Client: The target is single-stranded DNA-binding protein, with this sequence: MTDINTVIVVGRLTRDAELKYTTTGTAVSHLSIAVNRSRKTGDQWTDEVSYFDVTLWGKSAESLQQYLIKGKQIAVEGELRQERWEKDGQKQSKVTINARNLQLLGGGSGGGGTGRPPQKQTGGYSPEASSEEGADYHEKFEDDIPF

The starting design is a minibinder of 94 residues: DSNYYYHSPAGFRRLRRRVRRLKRRGEYERARRLKDEAVRDYGYFIRNTRRMINVFEDALLRLRDPRQRRVILDAAYEARYQLAMLEYYAANAQ

The predicted pose of the binder on its target:
Amino acid sequence: MTDINTVIVVGRLTRDAELKYTTTGTAVSHLSIAVNRSRKTGDQWTDEVSYFDVTLWGKSAESLQQYLIKGKQIAVEGELRQERWEKDGQKQSKVTINARNLQLLGGGSGGGGTGRPPQKQTGGYSPEASSEEGADYHEKFEDDIPF
Amino acid sequence: DSNYYYHSPAGFRRLRRRVRRLKRRGEYERARRLKDEAVRDYGYFIRNTRRMINVFEDALLRLRDPRQRRVILDAAYEARYQLAMLEYYAANAQ
């Protein structure tokens, strides 16, 4: 019998993702995200921050590595996993999020210098700058910015 | 081997340039394999993005806090934009 285990969080990376490979060559990325919560207690608001470790596997871990930098906002859908180990003879445990899906958020406008309009809106672009294609393709003006 | 073409417009341009370069050199089999791999990877990320959109829409059915709802609405909008771009890349990877 498999029980229900699902979690959805949106937060920001506390540091750059750490990409590693298992002994069998499978990519794994270790993420730490900060998730904010505002609570009202009595008549006052307080802000609380929770930190969650996230593990991302495989193709997504490798292909997204360059975008998973400190401060990047992401959405994670996945399941809770309990990891257990021993340290100095004492049993340790922690709960991590095993990501089934990860979406990059906060594109362009929120990342400082990436708030510029897409290059394609420069309708006056020269075909000569487009290299060997020689055609006016919209994608020729686009920056190397994720989504 | 910088074959991560599917996360940015510039990445898509690099893919198309590489395919054209291979074809100009007569390396048609290599061009076809590169294109097929890229199309497969676009498909993978299209499916992932569609699933995340469904996750966001399901969350909106349950969330009541206006701040949380706004975050998810913005995320869904961005994901739909990303999906449209991925679909464009997949269709135009040839």

Where does it sit?

Consultant: Its second and third helices cover a strand surface of the target that includes Ile8, Val10, Ala75, Glu77 and Gln103, along with the loop at Leu105. Its opening loop and second helix meet the target's helical stretch from Lys59 to Tyr67, and the target's acidic tail, ending in Phe147, lies against the binder. All structures and outcomes here are computed, not measured, with each effect based on how a prediction model scores the interface.

Client: What happens on swapping the binder's alanine 79 to tyrosine?

Consultant: That design scores far below the start. Ala79, on the third helix, rests against the target's Gln103, and with tyrosine the binder cannot be placed reliably. There may be too little room for a large ring.

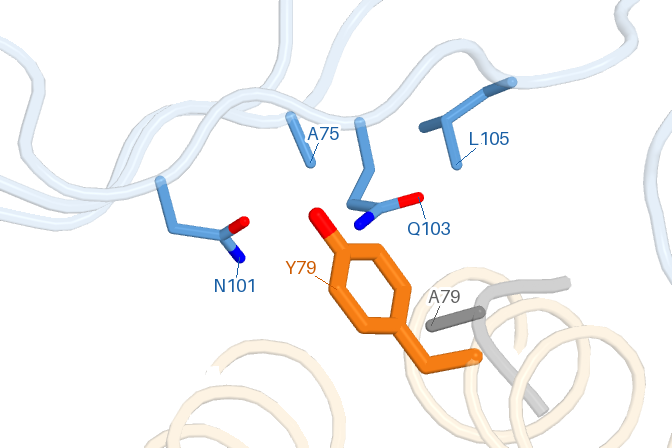
Alanine 79 to tyrosine, with the old side chain gray, the new one orange, and target residues Ala75, Asn101, Gln103 and Leu105 blue. The close-ups each come from a single predicted structure, whose polar contacts are dashed; the description keeps to bonds found in a majority of the models.

Client: What about tyrosine 4 to glutamate?

Consultant: It outperforms the start in silico and becomes the best design so far. In the opening loop, Tyr4 lies against the target's Glu62 and Ser63. Glu4 keeps Ser63 and reaches the target's Tyr67, forming a hydrogen bond. The binder shifts and gives up some tail contacts, including Arg14's salt bridge to the target's Asp144, but the new bond plausibly helps offset that. Glu4 is carried forward.

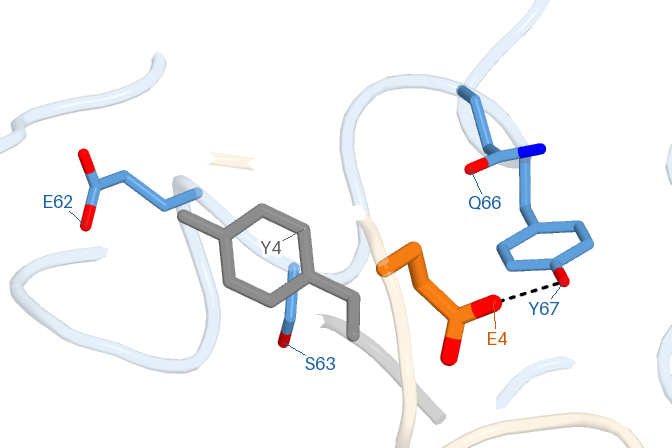
Tyrosine 4 to glutamate, beside the target's Glu62, Ser63, Gln66 and Tyr67.

Client: And methionine 85 to tyrosine?

Consultant: By the score, it is inferior to the best design so far. Met85, on the third helix, has no steady partner at this stage, whereas tyrosine touches the target's Pro118. The binder moves, gaining a salt bridge from Arg20 to the target's Glu142 but separating Glu4 from Tyr67, apparently a poor exchange.

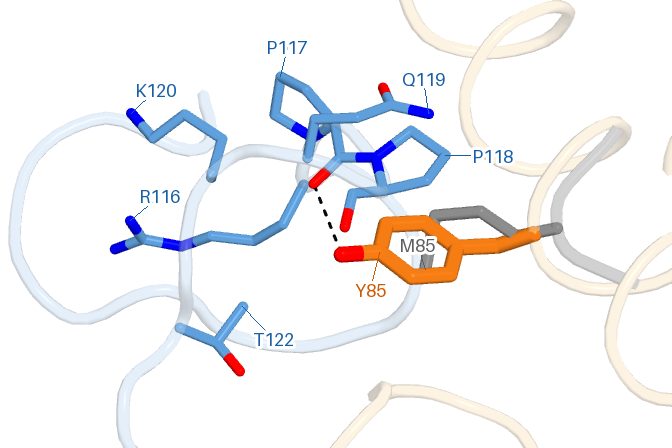
Methionine 85 to tyrosine near the target's Pro117, Pro118 and Gln119, with the old binder overlaid on the new pose.

Client: How does aspartate 41 to glutamate fare?

Consultant: It is predicted to bind far worse. Either acid at this second-helix position forms a salt bridge with the target's Lys59. The longer side chain may keep that pairing only by displacing the binder, since Glu4 and His7 lose their hydrogen bonds to the target's Tyr67 and Ser63.

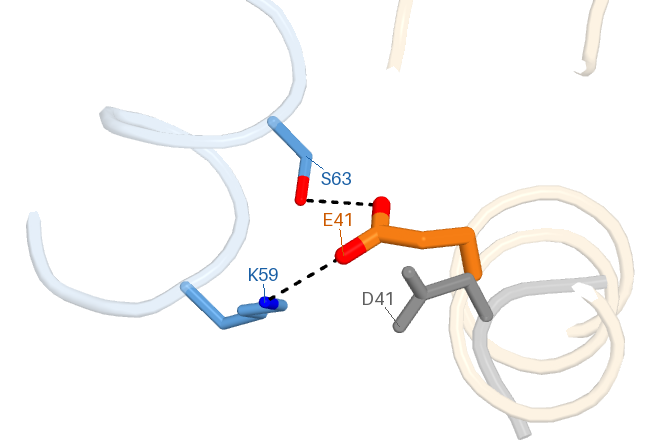
Aspartate 41 to glutamate by the target's Lys59 and Ser63, with the old binder overlaid on the new pose.

Client: Suppose we combine histidine 7 to leucine, methionine 52 to leucine and tyrosine 88 to valine?

Consultant: The design underperforms badly in silico, and no dependable complex emerges. Beforehand, the binder's His7 hydrogen bonds to Ser63, its Met52 lies across the target's Glu77 and Asn101 to Gln103, and its Tyr88 has no regular contact. Leucine cannot make histidine's side-chain bond and is less flexible than methionine, but the blame cannot be assigned to one swap.

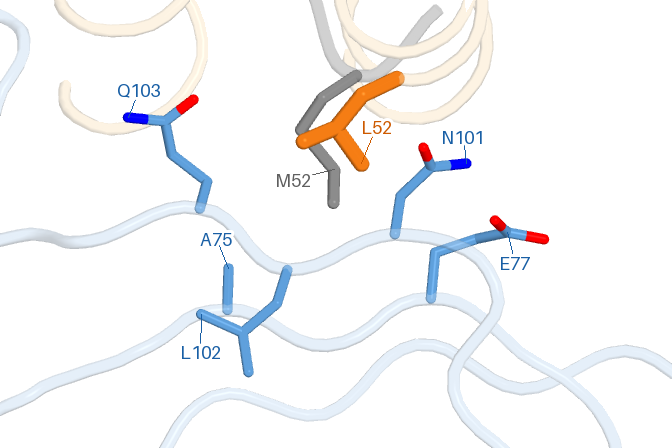
Methionine 52 to leucine, among the target's Ala75, Glu77, Asn101, Leu102 and Gln103.

Client: What does valine 55 to histidine do?

Consultant: It scores far below the best design so far. Both side chains reach from the second helix to the target's Ile8 and Glu77, so the contacts do not explain the drop. The binder does shift, perhaps to accommodate the larger, more polar ring.

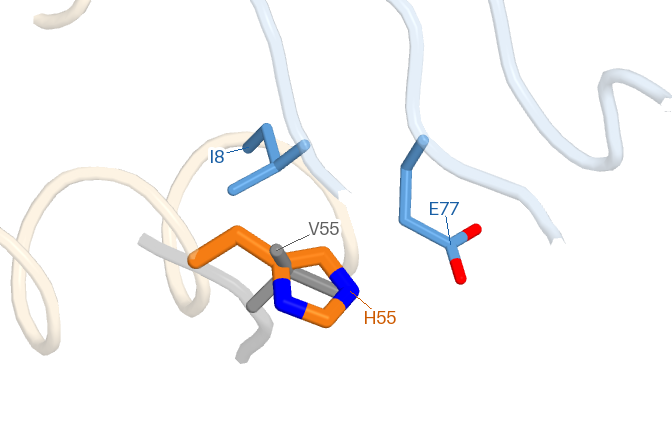
Valine 55 to histidine, next to the target's Ile8 and Glu77.

Client: How about tyrosine 44 to phenylalanine, phenylalanine 56 to tyrosine and alanine 84 to aspartate?

Consultant: This design is superior by the score, so all three swaps join Glu4 in the best design so far. On the second helix, Phe56 touches only the target's Ala75, while Tyr56 also meets Ile8 and hydrogen bonds to Gln103. Phe44 leans on the target's Lys59 as tyrosine does, and position 84 stays out of steady contact.

Elsewhere, the binder's His7 regains a backbone hydrogen bond with Phe147, and the backbone of the binder's own Ala75 bonds to Gln103, although Met52 leaves the target's Leu102 and Gln103. A ring tipped with a hydroxyl seems suited to this partly polar patch, but the gain belongs to the swaps as a group.

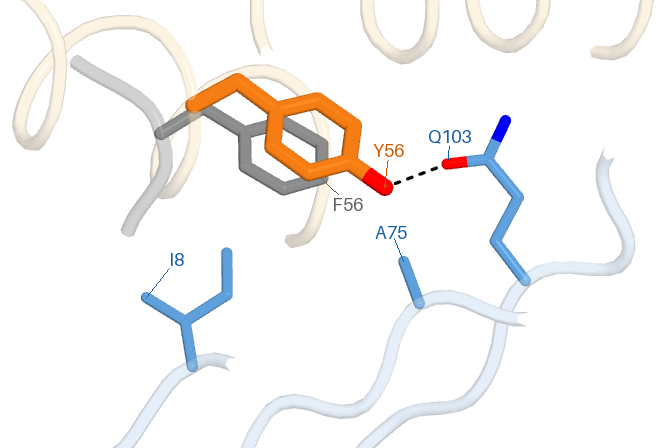
Phenylalanine 56 to tyrosine, with the target's Ile8, Ala75 and Gln103.

Client: What comes of glutamate 78 to serine?

Consultant: Predicted binding is much worse. Glu78, on the third helix, lies along the target's Leu105 and hydrogen bonds to the backbone of Gly106. Serine instead meets the target's Thr114 and Arg116 in an altered pose, and Glu4 loses Ser63 and Tyr67. Glutamate's reach probably helps hold the Leu105 loop against the binder.

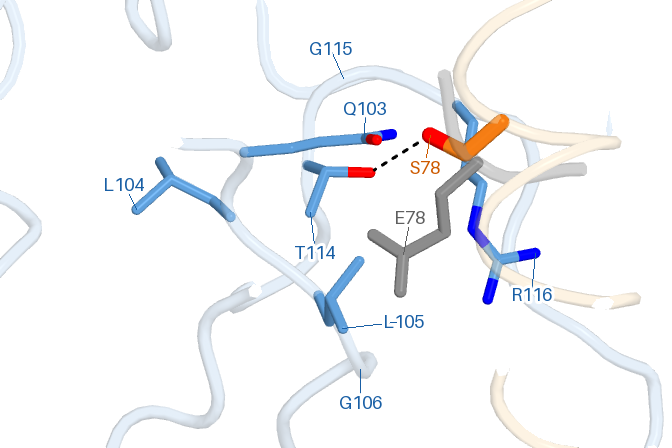
Glutamate 78 to serine, with the target's Leu105, Gly106, Thr114 and Arg116.

Client: And arginine 13 to lysine, phenylalanine 45 to alanine and glutamate 78 to lysine together?

Consultant: They leave the design far inferior by the score, with no trustworthy placement. Arg13, on the first helix, only grazes the target's Asp136 and Asp144. Alanine removes the second-helix ring that covers the target's Lys59 and Ser60, and the Lys78 side chain cannot accept a backbone hydrogen bond as glutamate can. Either loss could matter.

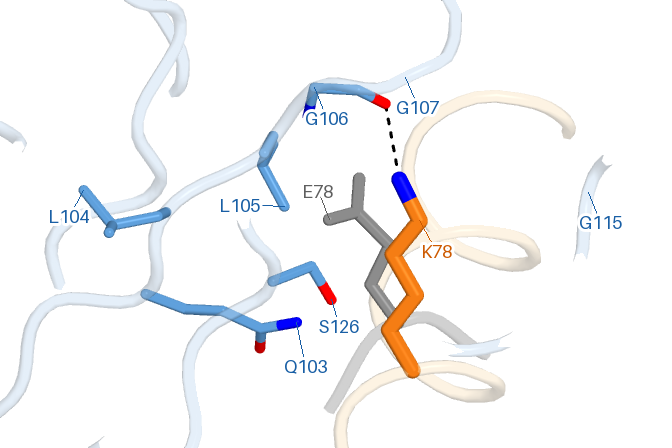
Glutamate 78 to lysine, near the target's Gln103, Leu105 and Gly106.

Client: What about valine 19 to isoleucine, tyrosine 56 to leucine and tyrosine 81 to serine?

Consultant: That combination scores far below the best design so far. Position 19, on the first helix, has no steady partner either way. Leu56 keeps the target's Ile8 but loses Ala75 and Gln103, and Ser81 gives up the third helix's contact with the target's Phe141. Removing both aromatic rings likely thins the interface, though their effects are not separated here.

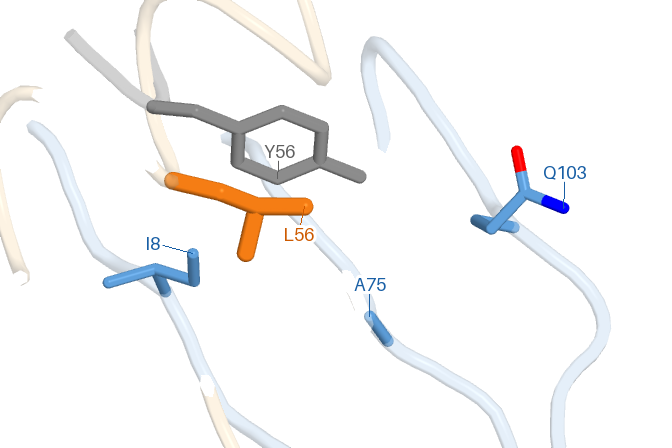
Tyrosine 56 to leucine, facing the target's Ile8, Ala75 and Gln103.

Client: How do arginine 13 to proline, arginine 51 to methionine and tyrosine 77 to phenylalanine perform?

Consultant: In silico, they underperform by a wide margin. Met51, on the second helix, settles against the target's Asn101, which arginine only brushes. However, Phe77 on the third helix loses tyrosine's contact with the target's Gly115, Pro13 has no steady partner, and Glu4 comes away from Ser63 and Tyr67. Proline may also disturb the first helix, but no single cause is isolated.

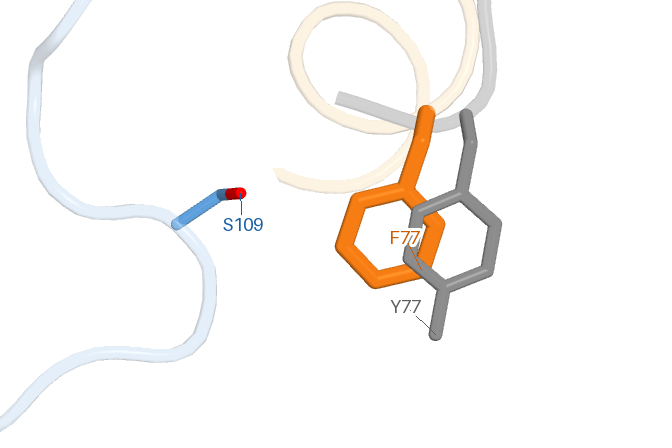
Tyrosine 77 to phenylalanine near the target's Ser109, with the old binder overlaid on the new pose.

Client: Suppose the swaps are aspartate 1 to tyrosine, phenylalanine 45 to tyrosine and glutamate 78 to aspartate?

Consultant: The design is predicted to bind much worse. Tyr1 loses aspartate's faint contact with the target's Gln66. Tyr45 keeps Lys59 and trades Ser60 for a hydrogen bond to Ser63, while Glu4 loses Tyr67. Asp78 merely skims the target's Gln103 and Gly106, which suggests that length matters there as well as charge, although the other swaps may contribute.

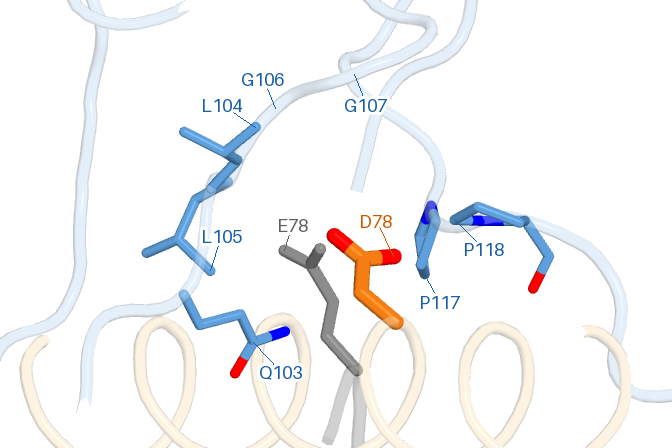
Glutamate 78 to aspartate, beside the target's Gln103, Leu105 and Gly106.

Client: What does tyrosine 56 to leucine do alone?

Consultant: It is far inferior by the score. Leu56 holds none of tyrosine's contacts with the target's Ile8, Ala75 and Gln103, and the binder's Ala75 loses its backbone bond to Gln103. This swap is enough to cause a large drop, probably because leucine lacks both the ring's reach and its hydroxyl.

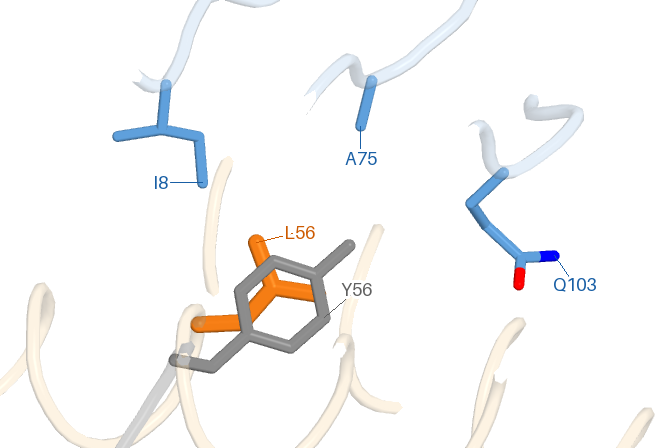
Tyrosine 56 to leucine, shown with the target's Ile8, Ala75 and Gln103.

Client: And arginine 13 to histidine, phenylalanine 44 to asparagine and tyrosine 81 to leucine?

Consultant: Together they score far below the best design so far, and the binder's position becomes uncertain. The swaps remove the rings lying against the target's Lys59 and Phe141, plus a positive charge near its acidic tail. Any of these could contribute.

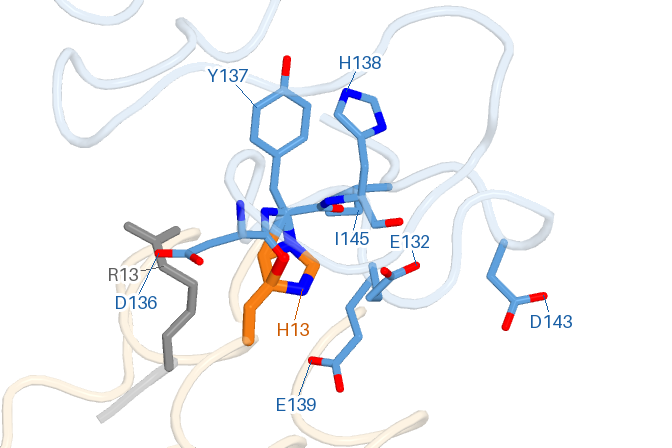
Arginine 13 to histidine, near the target's Asp136, His138 and Asp143.

Client: How does tyrosine 81 to glutamate compare?

Consultant: It underperforms severely in silico. Glu81 finds no lasting partner in place of the target's Phe141, and the target's Phe147 moves from the binder's His7 to its Arg16 and Val19. An acid is plausibly a poor substitute for a ring beside a tail that is already negatively charged.

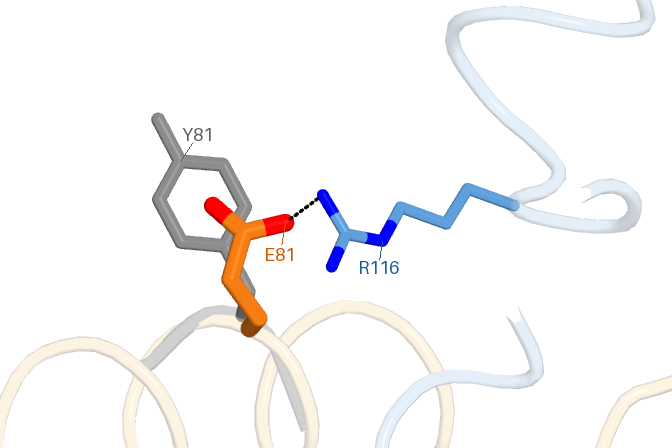
Tyrosine 81 to glutamate near the target's Arg116, with the old binder overlaid on the new pose.

Client: What about tyrosine 81 to tryptophan?

Consultant: It is predicted to bind worse. Trp81 rests on the target's Pro118 instead of Phe141. As the binder shifts, Phe45 gains the target's Ser63 and Leu64, but Glu4 loses Ser63 and Tyr67. The penalty is smaller than with glutamate, suggesting that an aromatic ring helps but its size and shape also count.

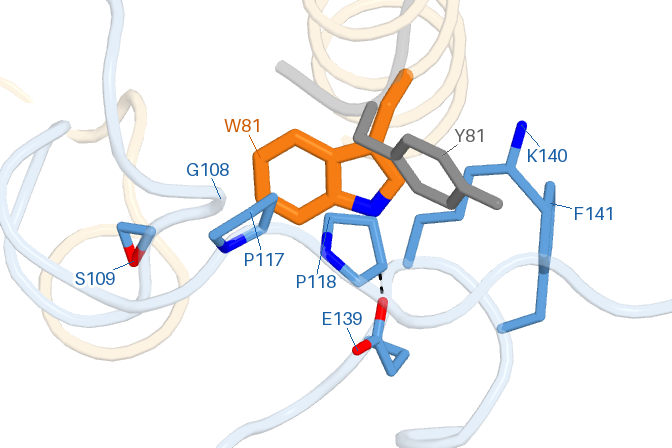
Tyrosine 81 to tryptophan, with the target's Pro117, Pro118 and Phe141.

Client: Which design is best overall?

Consultant: The one combining tyrosine 4 to glutamate, tyrosine 44 to phenylalanine, phenylalanine 56 to tyrosine and alanine 84 to aspartate. It scores far above the start, and its interface is predicted with confidence.

Its sequence is: DSNEYYHSPAGFRRLRRRVRRLKRRGEYERARRLKDEAVRDYGFFIRNTRRMINVYEDALLRLRDPRQRRVILDAAYEARYQLDMLEYYAANAQ

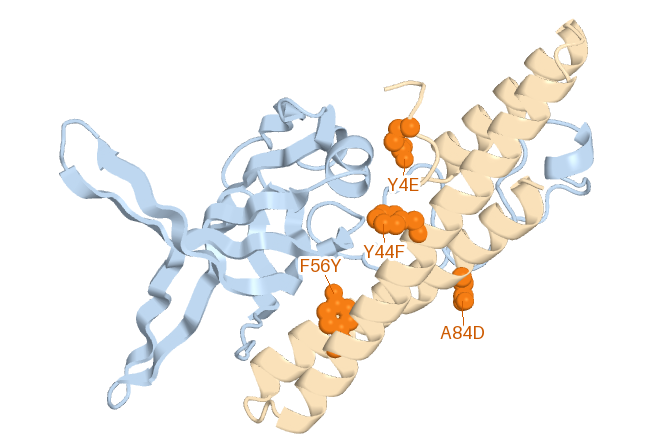
The whole final complex, with the target pale blue, the binder pale orange and the side chains that differ from the start as orange spheres.

Client: So what does this target want from a binder?

Consultant: On the strand surface, the predictions favor tyrosine at binder position 56, covering the target's Ile8 and Ala75 while hydrogen bonding to Gln103, with a compact valine at 55. At the adjoining loop they favor glutamate at 78, long enough to lie along Leu105 and reach the Gly106 backbone.

Along the target's helical stretch, they favor glutamate at 4 for Tyr67 and the shorter aspartate at 41 for Lys59. At the tail, tyrosine at 81 is preferred against Phe141. The binder's His7, Phe44, Phe45, Met52 and Gln82 also carry the modelled interface, as do Met85, Leu86 and Tyr89 around the target's Phe147, though their individual contributions are less certain.

The predictions argue against bulky rings at 55 and 79, tyrosine at 85, leucine at 56, a longer acid at 41, a shorter side chain at 78, and glutamate or tryptophan at 81. They also suggest checking the whole interface after each swap, because a new local contact often comes with Glu4 pulling away from the target's Tyr67.